# Side-chain substitutions in a minibinder for a Gfa-like protein

A loop proline stood out on the target, the Gfa-like protein from Hyphomicrobium: three side chains from one helix of an 89-residue minibinder gathered around its ring. All structures and outcomes here were computed, so each verdict reflects a predicted interface score and not a measured affinity.

Target sequence: MADIFASGGCLCGAVTFTVAAPPTVMSQCCCTDCQHISGAGHLSIARFKRGDLEVSGQPKTHSMKADSGNAMTRYFCPDCGSRLFSETTGRPGIIGIVAGAFDDNSWFKPDMVIFKSSQPVWDITSCDVPGYETMPPPT

Starting binder: ETLFQRILKLAERLRKEGKSRAEIGERLAELVYSAGGSELTPDQFLDALMWAFGAVDDDEAYERAQELARALEEGKLSYEEVVRVFGEQ

Predicted structure:
Amino acid sequence: MADIFASGGCLCGAVTFTVAAPPTVMSQCCCTDCQHISGAGHLSIARFKRGDLEVSGQPKTHSMKADSGNAMTRYFCPDCGSRLFSETTGRPGIIGIVAGAFDDNSWFKPDMVIFKSSQPVWDITSCDVPGYETMPPPT
Amino acid sequence: ETLFQRILKLAERLRKEGKSRAEIGERLAELVYSAGGSELTPDQFLDALMWAFGAVDDDEAYERAQELARALEEGKLSYEEVVRVFGEQ
């Protein structure tokens, strides 16, 4: 019997998904790309092993080179526009899922806030977690 | 405050203090040992270390972390031992 940790989908229901296990990391990203994608001051993202994700329906994709030089692919519903998933060539086998796409996202608790240097002054993110101006630097 | 957050906060503080990777690894190992085990799954734990050491966009570091996660999962290494191995890289 397969366990399901959480489920969700787009606004119109054309794309739905399940994840079989809890996320490995949860973050709020304030970079300008995430502002454009979300239409808010940040994007809240939970990351999962891609093998735990099952999708129903046909999301559309858009790919571009991220600031790191890695390819970033974002998934969205072609019928209603809901943003759903993202992945990067820099972390193969990991899928990011926007927290707002889950039917019940009460488990979402950010581990960190990244790209705070781009955070709009009117925006509010978690205050008791590590915050980074951009990304954690190499040690 | 979760163990994940404690790991990130300690690593950031030590980095700002100019501590070496090895020193950060030893201090994180002490933190993990004092926690009496880990509330994190092996995958969550290795993500915490990847973020703590700033390695998240490094494919080779990611592959190494997956190997350590399997070793932790199989009981071949303790959480404390994994931190020390990671700090030596």

That proline was target P130, and its partners were Q5, L8 and K9 on binder helix 1. Helix 3 reached from target T24 and K49 to a hydrophobic patch around M112, while helix 4 met target P92 and I94. Each design was compared with the parent sequence, meaning the best one up to that point.

## 1. G54A

Predicted binding was reduced by G54A. In a binder loop, G54 had only grazed target P136, P137 and P138, and the alanine variant could not be placed reliably. Glycine may have allowed a backbone turn or close approach that a methyl group hindered.

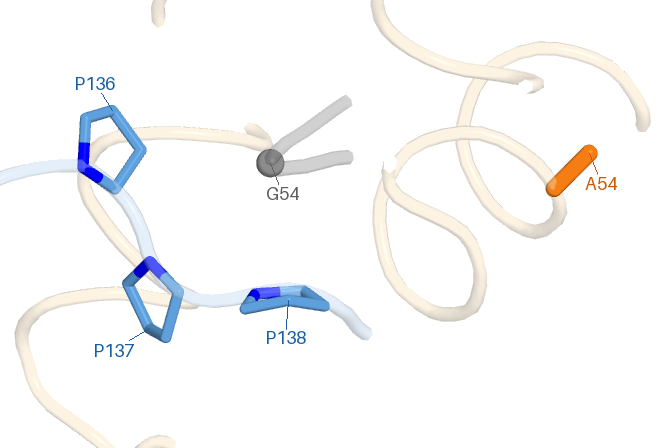
G54A overlaid on the parent pose, with the old side chain gray, the new one orange and target P136, P137 and P138 blue. In every panel, a dashed line is a polar contact in that particular model; the discussion ignores those that don't recur across predictions.

## 2. D47L

D47L was inferior by the score. The helix 3 aspartate had rested against target T24 and hydrogen-bonded to it, whereas leucine gave no dependable pose. Leucine branches like aspartate but cannot make that bond, suggesting that the polar tip mattered.

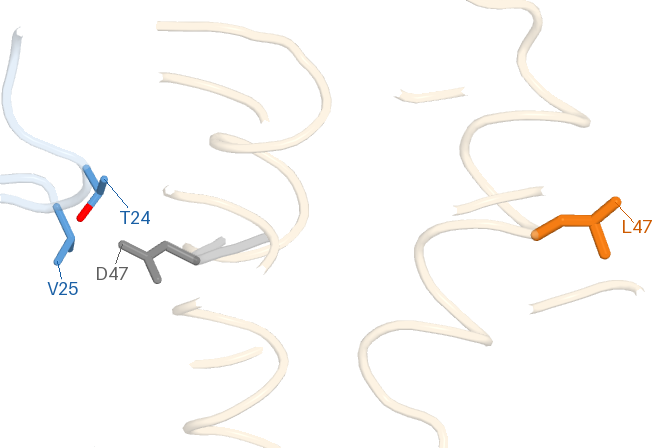
D47L overlaid on the parent pose, beside target T24 and V25.

## 3. L8A

With L8A, predicted binding was weaker. Binder L8 had bridged target M112 and P130, and the variant's placement was uncertain. Alanine was probably too short to cover both nonpolar surfaces.

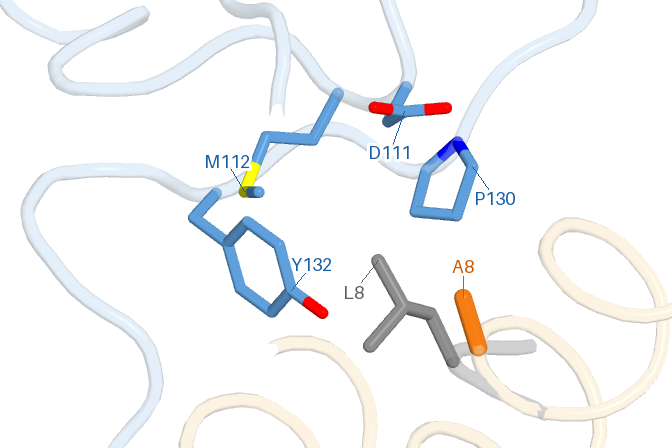
L8A overlaid on the parent pose, near target M112, P130 and Y132.

## 4. Q44R/A55F

The double substitution Q44R/A55F was superior by the score and became the parent sequence. On helix 3, Q44 had hydrogen-bonded to the backbone of target P23. R44 bonded to the T24 backbone instead, still lay against T24, and added a salt bridge to target D111. Loop position 55 made no lasting target contact as either residue.

Elsewhere, binder R15 and I24 gained contact with target T139, and binder D47 with target V25, while binder K9 lost its hydrogen bond to the target D128 backbone. The new charge pair is a plausible explanation, but neither substitution was tested alone.

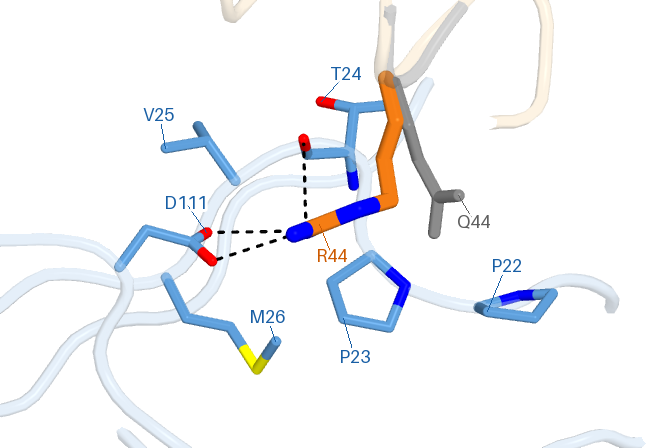
Q44R with target P23, T24, V25 and D111.

## 5. E12Q

E12Q improved predicted binding and was carried forward. On helix 1, glutamate had merely brushed target Y132 and P137; glutamine settled against Y132 and hydrogen-bonded to the G131 backbone. An amide can donate a hydrogen bond to a backbone carbonyl, which a carboxylate cannot, and this likely helped.

Binder R15 also gained a bond to the target P137 backbone and binder W51 reached target Y132, although binder I24 left target T139.

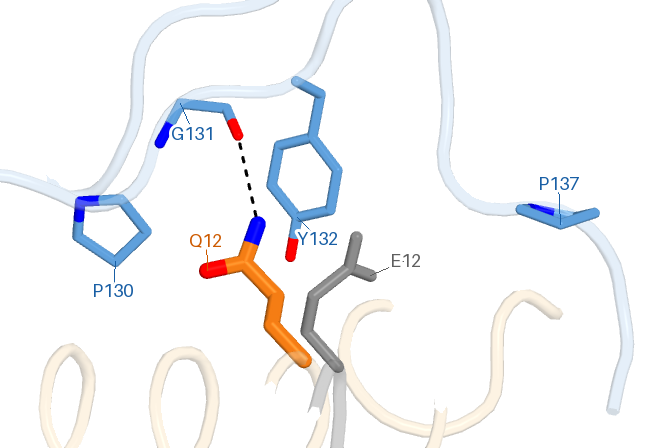
E12Q with target P130, G131, Y132 and P137.

## 6. A52L

Predicted binding was much weaker with A52L. The helix 3 alanine had only skimmed target T139, and leucine left the complex without a reliable arrangement. So little contact explains little, though the extra bulk may have disturbed the binder's own packing.

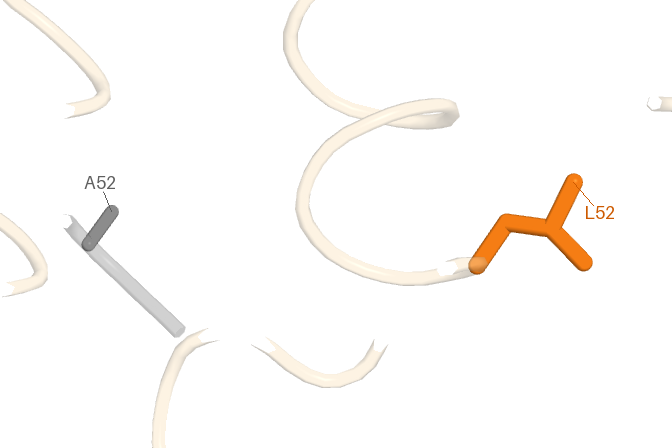
A52L overlaid on the parent pose, with no target residue close enough to draw.

## 7. L8M

L8M was far inferior by the score. Methionine kept leucine's contact with target P130 but exchanged M112 for Y132. Taken with L8A, this suggested that a nonpolar side chain was insufficient unless it fitted against M112 as well.

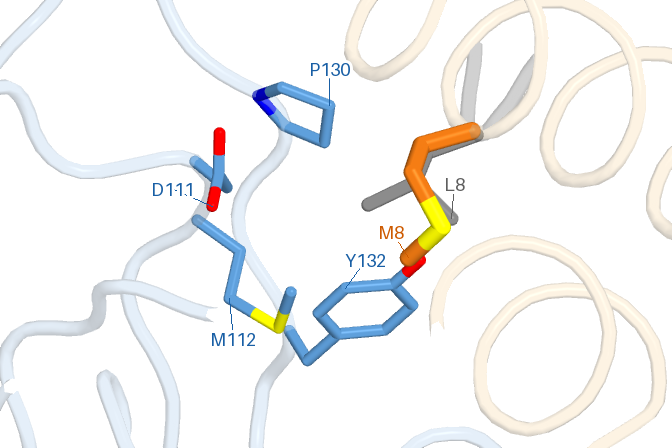
L8M among target D111, M112, P130 and Y132.

## 8. W51I

W51I left predicted binding essentially unchanged, and the parent sequence kept tryptophan. From helix 3, W51 had covered target M112, I114, Y132, M135 and P136. Isoleucine gave up I114 and M135 but picked up V25.

Nearby, binder R15 moved its hydrogen bond from the backbone of target P137 to that of P138, and binder I24 replaced R15 and R21 against target T139. The hydrophobic patch apparently accepted more than one shape.

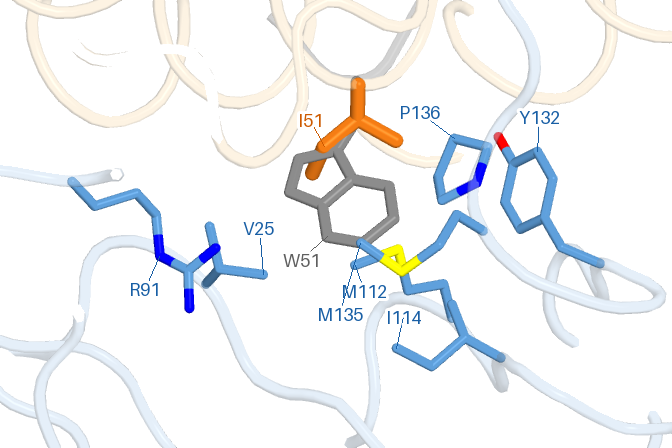
W51I with target V25, M112, I114, Y132, M135 and P136.

## 9. K9R

Predicted binding was stronger with K9R, which joined the parent sequence. Lysine had by then touched only target P130. Arginine kept that contact, added V129 and hydrogen-bonded to the D128 backbone, probably helped by its longer reach and several donor groups. On helix 2, binder R21 also gained hydrogen bonds to the backbone and side chain of target T139.

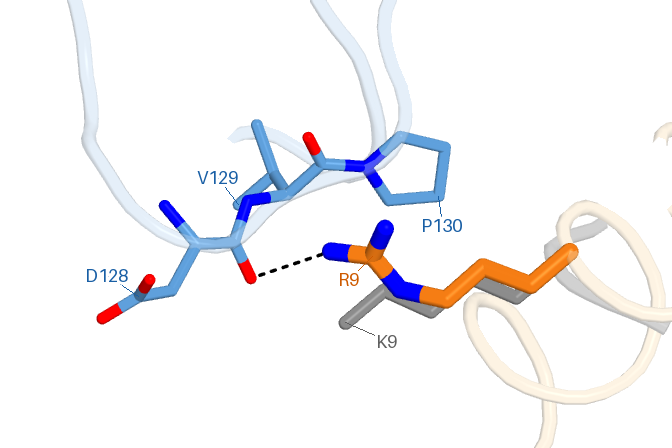
K9R beside target D128, V129 and P130.

## 10. L8I

L8I sharply reduced predicted binding. Leucine's seat on target M112 and P130 gave way to an uncertain pose. Isoleucine is the same size but branches closer to the backbone, so this position seemed to depend on leucine's particular shape.

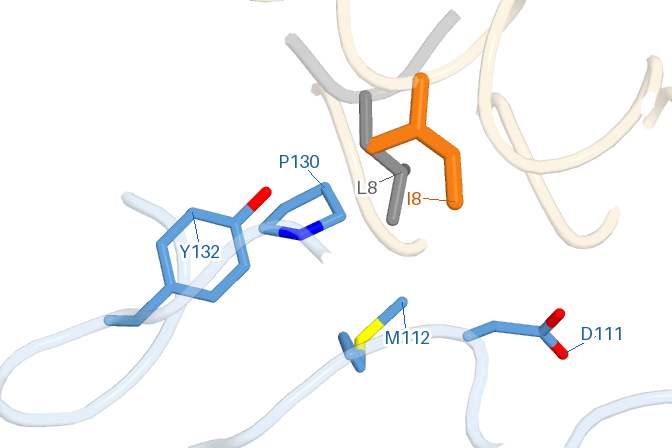
L8I near target D111, M112, P130 and Y132.

## 11. A65I

The A65I design was greatly inferior by the score. On helix 4, A65 had no persistent target contact, and the variant could not be positioned with confidence. No lost contact at this position explains the result; a bulkier residue may have crowded the binder's helices.

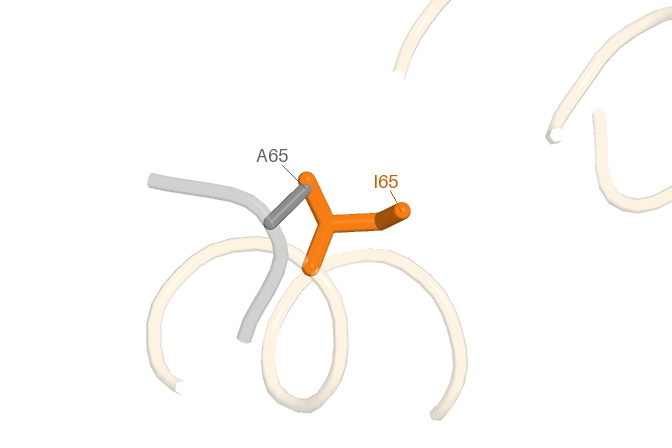
A65I, with no target residue within drawing distance.

## 12. Q12E/A61V

Together, Q12E/A61V made predicted binding much weaker. Binder residue 12 lost its bond to target G131 and its contact with Y132, leaving a glancing touch on P130. Position 61, on helix 4, had no stable target contact before or after.

Binder F4 gained target M112, but the binder-to-target links R15–P137 (a hydrogen bond), W51–Y132 and F53–T139 (both packing) were lost. Design 5 makes the return to glutamate a likely contributor, though A61V may have shared the blame.

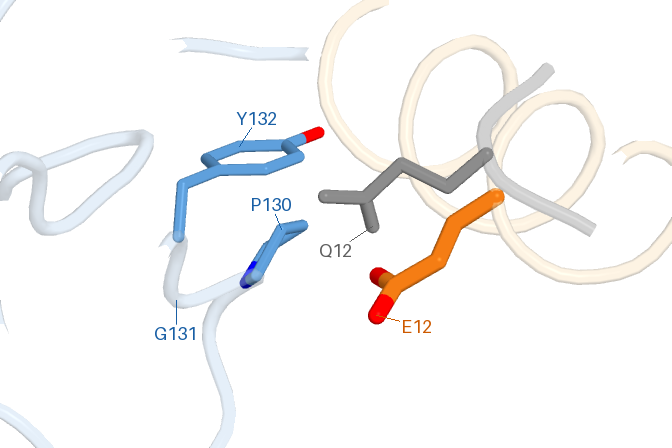
Q12E beside target P130, G131 and Y132.

## 13. Q5M

Q5M greatly reduced predicted binding. Binder Q5 had lain against target P130, and methionine yielded no trustworthy pose. That contact alone does not explain the loss, since methionine can also pack against proline.

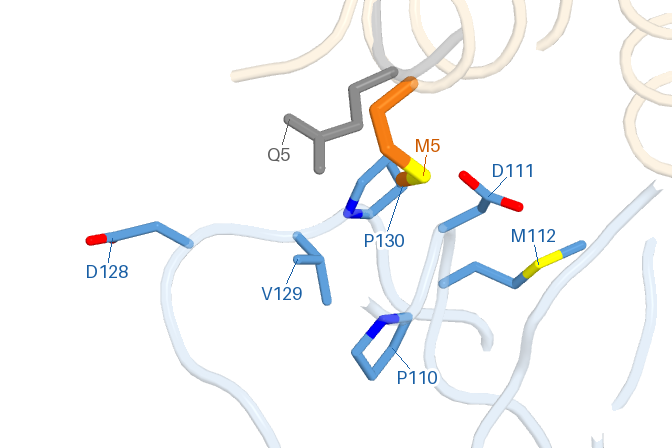
Q5M overlaid on the parent pose, near target P110, D111, V129 and P130.

## 14. D59K

D59K proved superior by the score and was retained. On helix 4, both residues lay against target G90 and P92, and the backbone-to-backbone hydrogen bond with G90 disappeared with lysine. The contacts therefore do not account for the gain, although removing a negative charge may have helped.

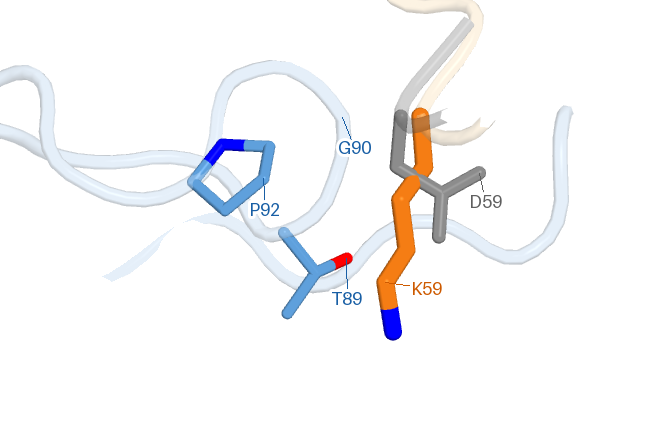
D59K with target T89, G90 and P92.

## 15. Q5M

Repeated in the parent sequence carrying K59, Q5M was again far inferior by the score. Glutamine had still touched target P130, and the variant again had no dependable placement. The change on helix 4 evidently did not make methionine acceptable on helix 1.

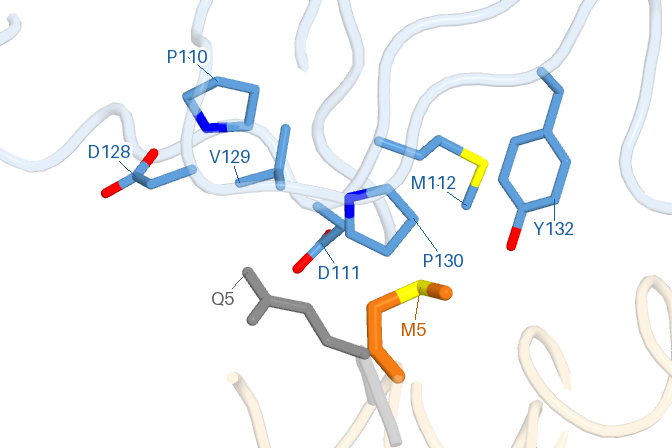
Q5M near target D111, M112, V129, P130 and Y132.

## 16. Q5K

Predicted binding was weaker with Q5K. Lysine kept target P130 and added V129, while binder F4 gained target M112 and binder D43 lost target T24. The contacts offer no clear cause, but both replacements at position 5 suggested a preference for a neutral, polar side chain.

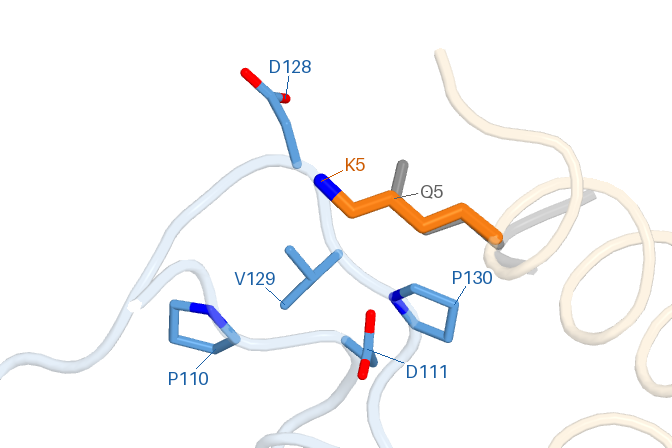
Q5K with target P110, D111, D128, V129 and P130.

## 17. K59P

With K59P, predicted binding was about the same, so lysine stayed. Proline met target G90 and P92 just as lysine had. Because an uncharged residue did as well, the benefit of D59K probably came more from losing aspartate than from adding a positive charge.

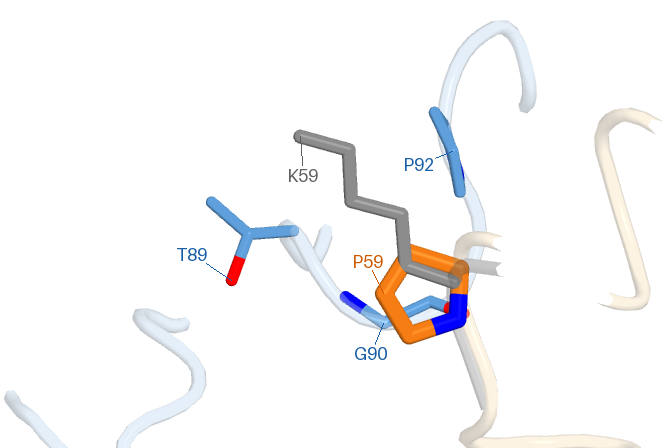
K59P beside target T89, G90 and P92.

## What this target wants from a binder

The best sequence was design 14, which carried K9R/E12Q/Q44R/A55F/D59K. It was far superior to the start by the score, and its interface was predicted with confidence.

Final binder: ETLFQRILRLAQRLRKEGKSRAEIGERLAELVYSAGGSELTPDRFLDALMWAFGFVDDKEAYERAQELARALEEGKLSYEEVVRVFGEQ

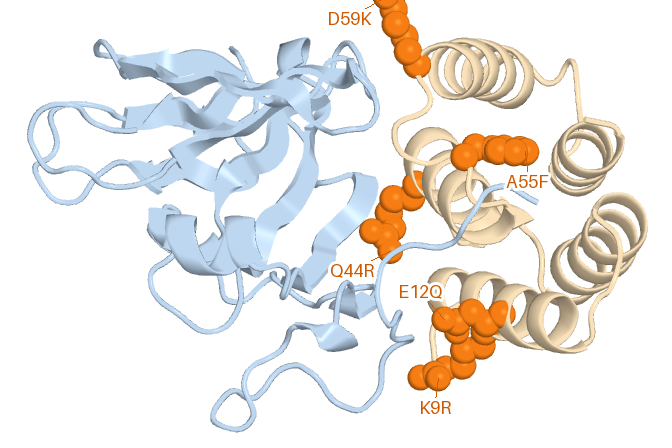
The final complex, with the target pale blue, the binder pale orange and side chains that differ from the start as orange spheres.

On helix 1, the predictions favored leucine at position 8 against target M112 and P130, with glutamine at 5 alongside. They also favored hydrogen-bond donors facing the target's loop backbone: binder R9 to D128 and Q12 to G131. Binder R15 and R21 continued that pattern at target P137 and T139, though neither was varied.

On helix 3, the favored arrangement put binder D47 against target T24, and binder R44, tested only together with F55, against target D111. Position 51 covered the hydrophobic patch about equally well as tryptophan or isoleucine. On helix 4, lysine or proline at 59 suited target G90 and P92 better than aspartate.

The predictions argued against acidic residues at binder positions 12 and 59, leucine at 47, and every replacement tried at 5 and 8. They also favored keeping binder A52, G54 and A65 small, even though these made little or no contact with the target.